Changing a minibinder against a GINS family protein

The target is a DNA replication complex GINS family protein.

Target sequence: MLTFDKVRDMERLEKQSKKLQKMPEDVVEQLREYVKRKEKGEKTSSDITELENIKSTIKRFFELREGKIVSAALDTVRTGLPPENMTKSEETLFYRLTEEMKKYRESFFSELGRETAATPMYRVKKTLPTFVGPDMKSYSLKENDIINIPQPLDELLLKEGVIEKAG

Starting binder sequence: SDDDEEEIEIKYRPDPGTGEAVLRIKVKRRRADTGEEEDFEFVTEFPEIPSAEEMRLQYRINRFPMRILGLKGAARALERWYRRYRRSQ

Backbone model:
Amino acid sequence: MLTFDKVRDMERLEKQSKKLQKMPEDVVEQLREYVKRKEKGEKTSSDITELENIKSTIKRFFELREGKIVSAALDTVRTGLPPENMTKSEETLFYRLTEEMKKYRESFFSELGRETAATPMYRVKKTLPTFVGPDMKSYSLKENDIINIPQPLDELLLKEGVIEKAG
Amino acid sequence: SDDDEEEIEIKYRPDPGTGEAVLRIKVKRRRADTGEEEDFEFVTEFPEIPSAEEMRLQYRINRFPMRILGLKGAARALERWYRRYRRSQ
């Protein structure tokens, strides 16, 4: 059974370490039941203040763990070493974060390396009206232009005889 | 997905006065799983009213992004539009 002192201890321990602290599997349910117990019955002004302090402490505890989950996601993407002691819902957040962080890293370094990676260059064989590609970008191709055309649009235009390799 | 809803509008506006034409395809897709709505617009601006051969090429070019993006309804609607266009030629 949780007490106010125990909830404060949970926050204190979480604050003192950079790592997620071990939690009971049902910690969220225990916190919910504790708050419900404190919300029942007649309340003095002192009881109302205590309830607000309890809720504030729970919020700070949650925010400490939230920050650690974000940091752990960054560390995992960079080093491959996963954290310990996550709850089930925290694991869901963690995996969503790592997926988005991996996508962003891939996009950034792909863009950074575009200058040094071989980018297909093509000569336009015939002028086309302006059209929209599968990347939702507008293309205005004029005969004898030398341009970059990304996959898979380049394959279509090669097949239709609109472009040819420039070298 | 196959359950997504698509609303498709295809307008072809040749202008004999200027000698130009525009093919405009608007697609609104509602995702079945999230309810999110997406708008797509595929515009071809012809500096001269196209020949049948030129329209066939532009039909293929416009259909291509629809296949990549999974806009099955739009692709079918464009094919039906192109068959009617071809018959009128």

Every structure and every shift in binding described here is a computed prediction, not a measurement.

Q: The binder's Q58, in its first helix, rests against the target's P129. Would dropping Q58E from the panel mean missing a better binder?

A: No, drop it; predicted binding falls far below that of the starting design, our reference. The variant finds no reliable placement, probably because a negative charge suits this nonpolar patch poorly.

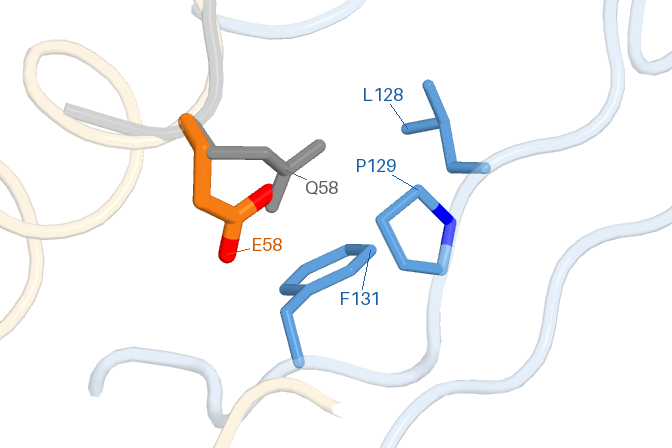
Q58E laid onto the earlier pose, with the old side chain gray, the new one orange and target residues L128, P129 and F131 blue. In every panel, a dashed line is a polar contact in that particular model; the text goes by what most predictions agree on, which may be fewer bonds.

Q: Next door, the binder's L57 lies against the target's E160 and V162. Does L57D weaken the interaction?

A: Yes, it is predicted to weaken it greatly, so leucine stays. No convincing complex forms. Aspartate likely gives up nonpolar contact while bringing a like charge toward E160.

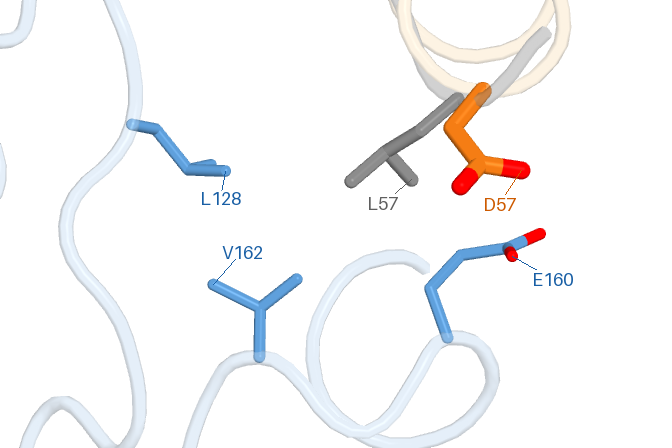
L57D laid onto the earlier pose, near target L128, E160 and V162.

Q: Back at binder position 58, glutamine touches the target's P129. Should Q58M go forward into affinity maturation?

A: Yes; it boosts predicted binding greatly and becomes the reference. Methionine keeps P129 and also reaches the target's F131. A flexible, nonpolar chain seems to fit against these two rings better than a polar amide does.

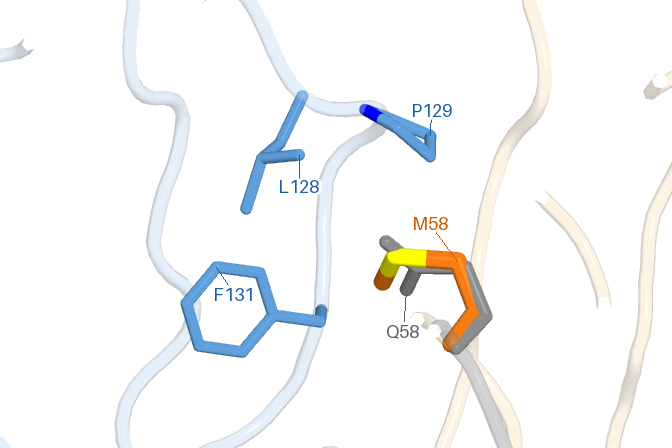
Q58M beside target L128, P129 and F131.

Q: K72, in the binder's second helix, has no lasting contact with the target. Would K72R be a stronger or a weaker candidate?

A: Neither; it is modelled as about equivalent, and the reference stands. Arginine makes no lasting contact either, and it preserves the positive charge.

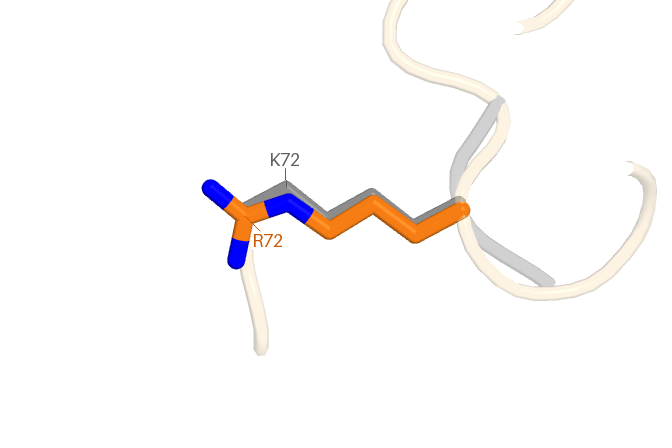
K72R, with no target residue near enough to draw.

Q: F42, on the binder's third strand, lies against the target's V132 and M136. If we leave out F42E, do we miss a better binder?

A: No; computed binding declines steeply, and F42 stays. The binder no longer docks with any certainty. Presumably a carboxylate cannot stand in for an aromatic ring against two greasy side chains.

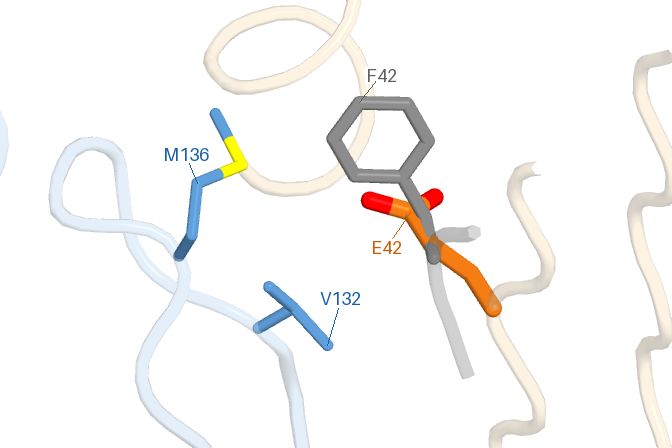
F42E beside target V132 and M136.

Q: In the reference's first helix, L57 touches the target's E160, and P65 meets its G133 and P134. Do L57H and P65K together weaken the interaction?

A: Yes, severely in the prediction, and neither is kept. No dependable arrangement emerges. Both changes put polar groups where nonpolar ones sit, but this round cannot divide the blame.

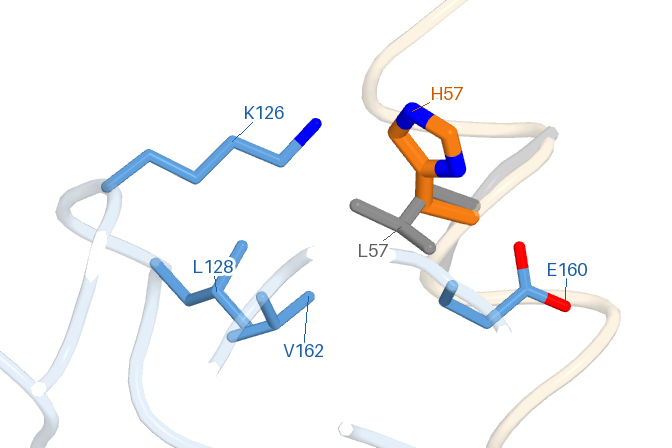
L57H laid onto the earlier pose, near target K126, L128, E160 and V162.

Q: The binder's I61, also in the first helix, nestles against the target's F131 and L157. Should I61R go into affinity maturation?

A: No; it is expected to undermine binding badly, so isoleucine stays. The variant has no trustworthy docking position, plausibly because a long, charged side chain is costly to bury among hydrophobic residues.

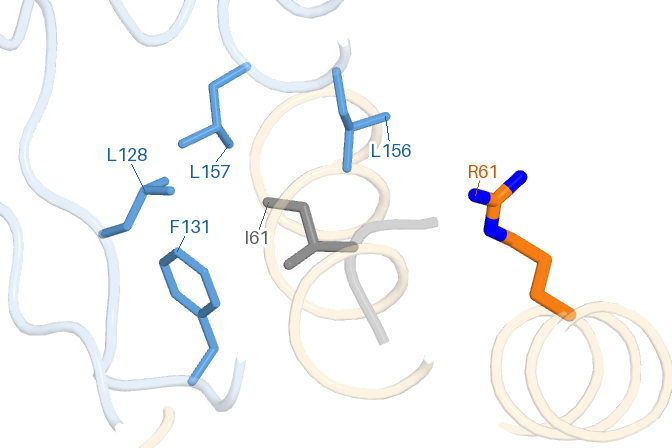
I61R laid onto the earlier pose, near target L128, F131, L156 and L157.

Q: Consider again the binder's L57, which leans on the target's E160. Would L57Y make a stronger or a weaker candidate?

A: Much weaker, by prediction, and the reference holds. Yet tyrosine touches and hydrogen bonds to the target's K126. Elsewhere, binder F64 gains target L153, while binder P47 loses target P129. The larger ring may shift the binder at a cost that the new bond does not repay.

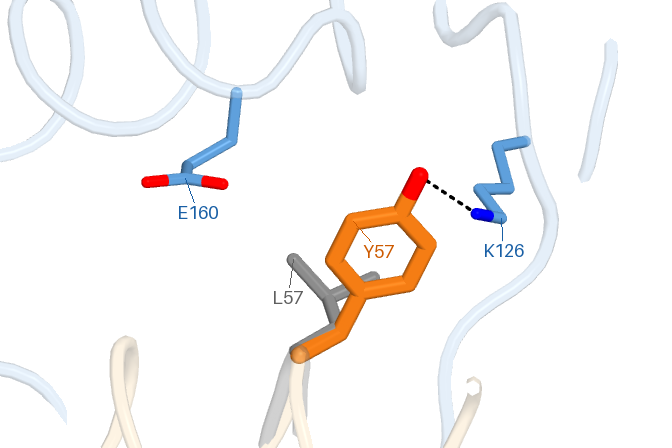
L57Y with target K126 and E160, the old binder laid onto the new pose.

Q: R56 sits in the binder's first helix without a persistent target contact. Would dropping R56N mean missing a better binder?

A: Yes, keep it; it is predicted to bind better, and it joins Q58M in the reference. Asparagine has no persistent contact either, so the contacts do not explain the gain.

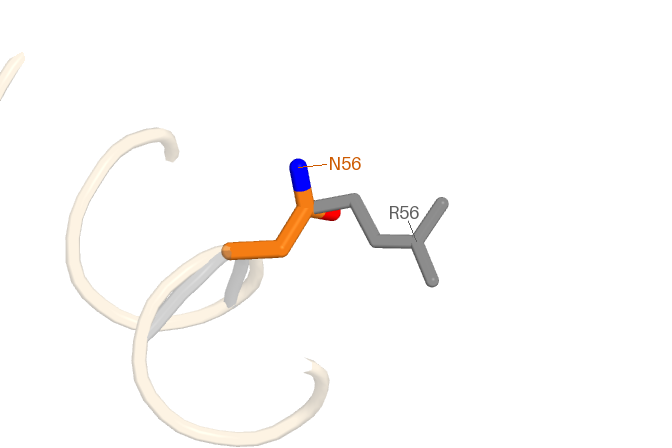
R56N, the old binder laid onto the new pose, with no target residue close enough to show.

Q: The binder's R83, in the second helix, likewise has no regular partner on the target. Does R83E weaken the interaction?

A: Yes, the modelled interaction weakens sharply, and R83 stays. Glutamate finds no partner, while binder F64 loses target P134. The charge reversal may act indirectly, through the fold or overall electrostatics, but the cause is unclear.

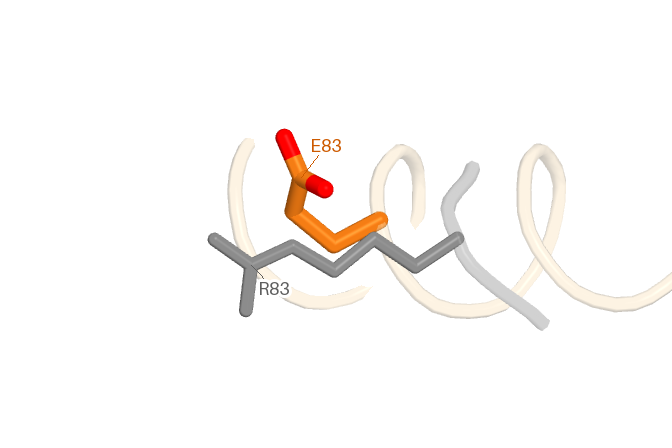
R83E, with no target residue within drawing distance.

Q: The binder's M58 lies against the target's P129 and F131. Does M58F belong in affinity maturation?

A: No; it cuts predicted binding heavily, so methionine remains. Phenylalanine keeps both partners and adds the target's L128, but binder E54 loses its contact with P129. Being nonpolar is apparently not enough here: a rigid ring may fit poorly where methionine can bend.

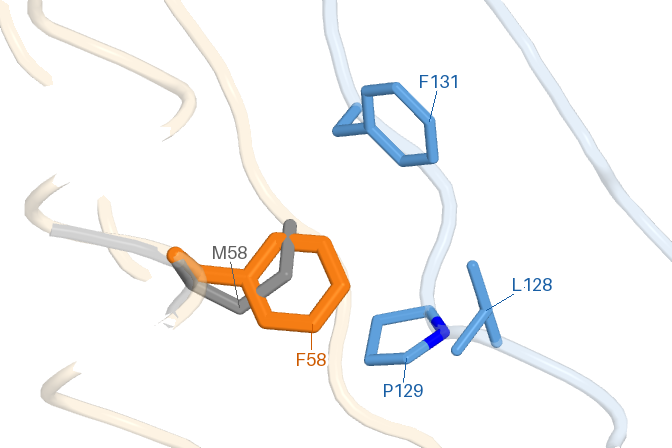
M58F with target L128, P129 and F131, the old binder laid onto the new pose.

Q: V43, on the binder's third strand, only grazes the target's T130, F131 and V132, while binder I61 presses on F131 and L157. Would V43P with I61V be a stronger or a weaker candidate?

A: Far weaker, as computed, and neither change is kept. P43 settles on V132, V61 trades L157 for the target's L153, and binder M58 gains target L128. Proline may distort the strand, or the shorter valine may underfill its site; the pair cannot tell us which.

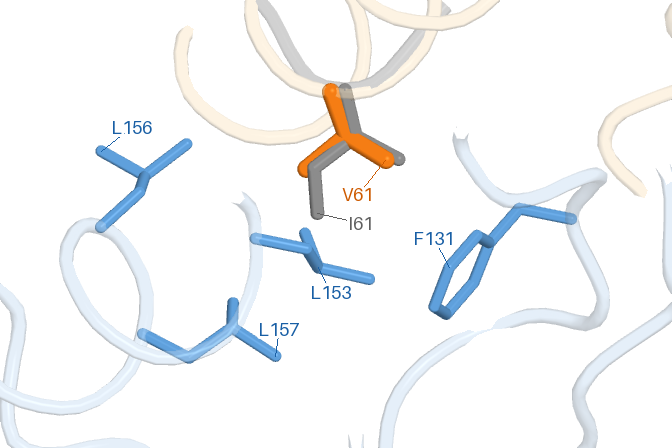
I61V with target F131, L153, L156 and L157, the old binder laid onto the new pose.

Q: R60, in the binder's first helix, forms a salt bridge with the target's E160. Would setting R60K aside cost us a better binder?

A: No; predicted binding drops a long way, and arginine stays. Lysine still makes the salt bridge, so the contacts leave the loss unexplained. Perhaps arginine's broad guanidinium group holds the carboxylate in a better geometry.

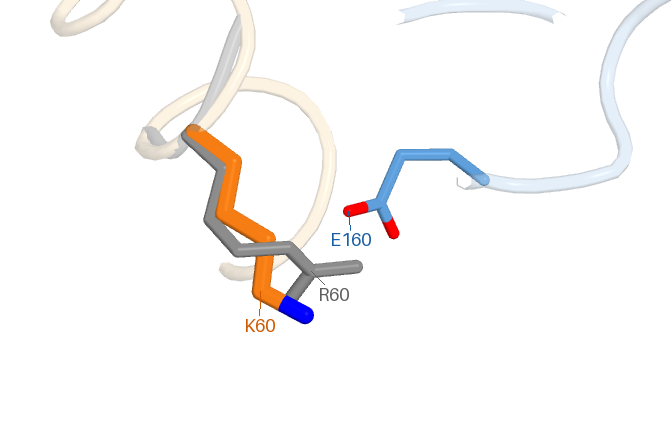
R60K with target E160, the old binder laid onto the new pose.

Q: The binder's P47, in a loop, touches the target's P129, and its P65 rests on target G133 and P134. Do P47Q and P65S together weaken the interaction?

A: No, the predicted interaction tightens, and both enter the reference. Q47 has no lasting contact, and S65 keeps only P134. Binder M58, I61 and L69 gain target L128, L156 and P134 respectively, while binder F64 loses P134. Removing a helical proline may let the helix settle, though neither change can claim the credit alone.

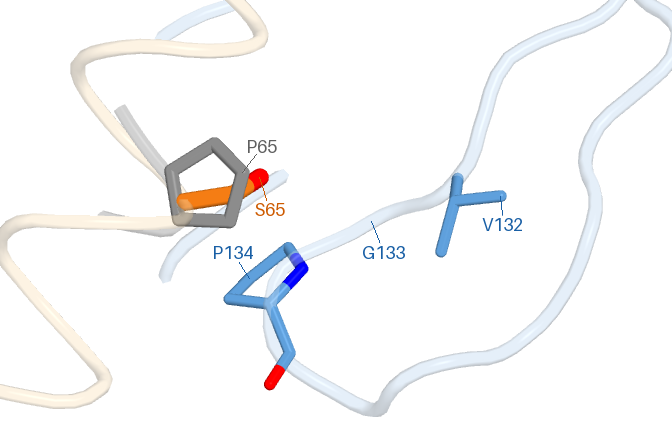
P65S beside target V132, G133 and P134.

Q: E41, on the binder's third strand, just brushes the target's V132 and M136. Should E41W go into affinity maturation?

A: Optional; modelled binding is about the same, and the reference keeps E41. Tryptophan skims the same residues, while binder F42 loses V132. The extra bulk seems to find little to grip.

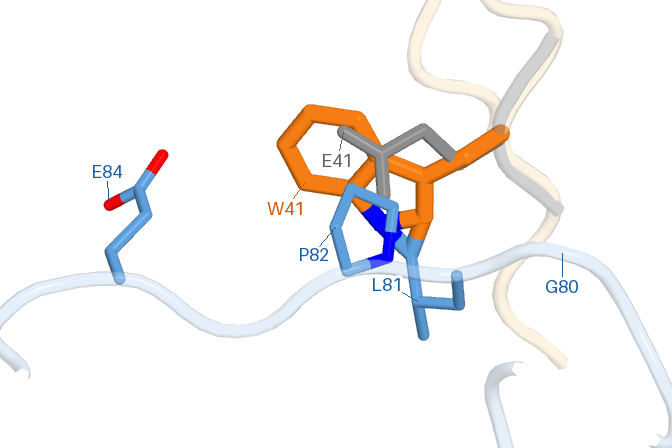
E41W with target G80, L81, P82 and E84, the old binder laid onto the new pose.

Q: S65 and L69, in the binder's first helix, both touch the target's P134. Would S65G with L69G be a stronger or a weaker candidate?

A: Much weaker, the prediction says, so both are left behind. No credible bound arrangement appears. Glycines remove the side chains that meet P134 and probably loosen the helix, though their separate effects are unknown.

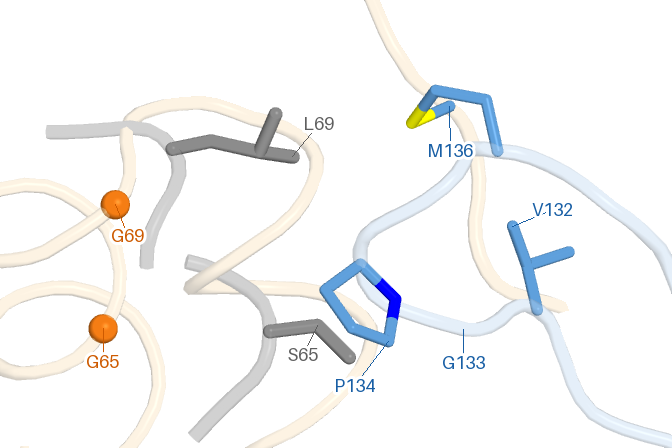
L69G and S65G laid onto the earlier pose, near target V132, G133, P134 and M136.

Q: The binder's V43 lightly meets the target's T130, F131 and V132, and its L57 rests on target E160. Would discarding V43D with L57Y mean missing a better binder?

A: No, discard the pair; expected binding declines greatly. D43 stays at the fringe. Y57 contacts the target's K126, L128, E160 and V162, and binder E53 forms a salt bridge with K126, but binder M58 and L69 lose L128 and P134. Since L57Y also fares badly alone in an earlier reference, tyrosine is a likely contributor.

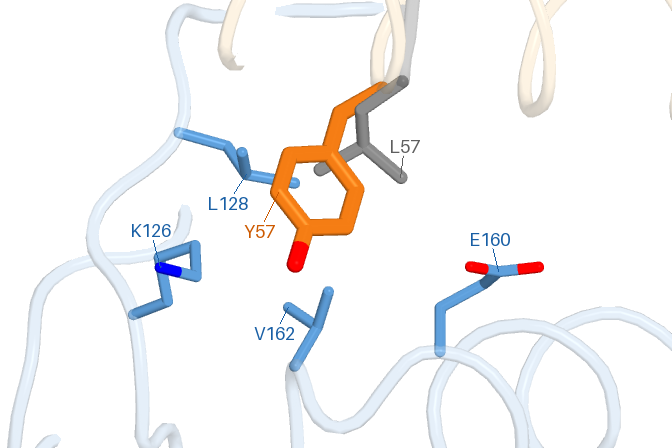
L57Y beside target K126, L128, E160 and V162.

Q: With the binder's V43 still only skirting target T130, F131 and V132, does V43I weaken the interaction?

A: No, the computed interaction is essentially unaffected, and valine stays. Isoleucine grazes the same residues, and as another branched, strand-friendly side chain it probably does the same job.

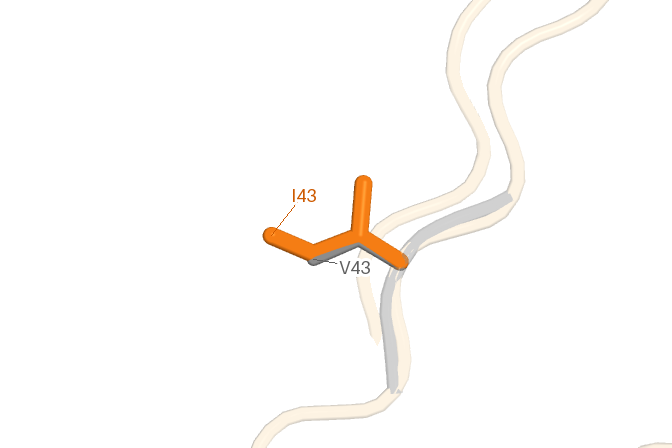
V43I, with no target residue near enough to draw.

The best design overall carries P47Q, R56N, Q58M and P65S. It is predicted to bind far better than the start, with a confidently modelled interface.

Final binder sequence: SDDDEEEIEIKYRPDPGTGEAVLRIKVKRRRADTGEEEDFEFVTEFQEIPSAEEMNLMYRINRFSMRILGLKGAARALERWYRRYRRSQ

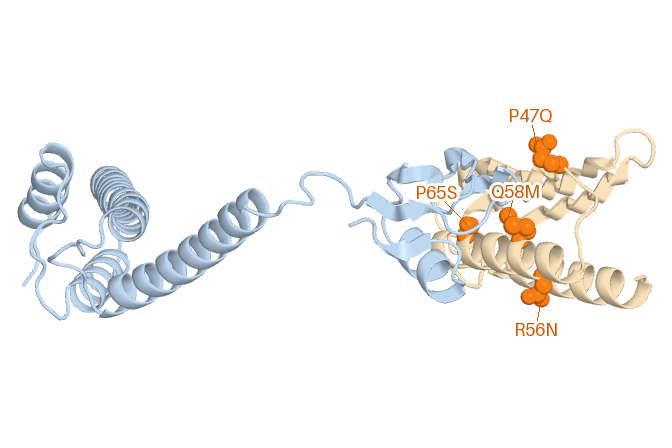
The whole final complex, with the target pale blue, the binder pale orange and the side chains that differ from the start as orange spheres.

So what does this target want from a binder? The predictions favor a largely nonpolar face built from a strand and a helix. On the binder's strand, F40 and F42 cover target M136, with F42 also on V132. Binder T44 and F46 meet target P129, and E45 hydrogen bonds backbone to backbone with target T130.

On the binder's helix, they favor flexible methionine at 58 against target L128, P129 and F131, and isoleucine at 61 against F131, L156 and L157. Leucine at 57 and arginine at 60 are the preferred partners for target E160. Binder F64, S65, I68 and L69 cover the patch around target P134, P152 and L156. Serine at 65 is favored together with glutamine at 47, and asparagine at 56 helps without a lasting contact.

The predictions argue against putting charge into the nonpolar contacts at binder positions 42, 57, 58 and 61, against aromatic rings at 57 and 58, and against paired glycines at 65 and 69. They also disfavor lysine at 60 and glutamate at 83. Added contacts alone are a poor guide, since several variants gain them and are still predicted to bind far worse.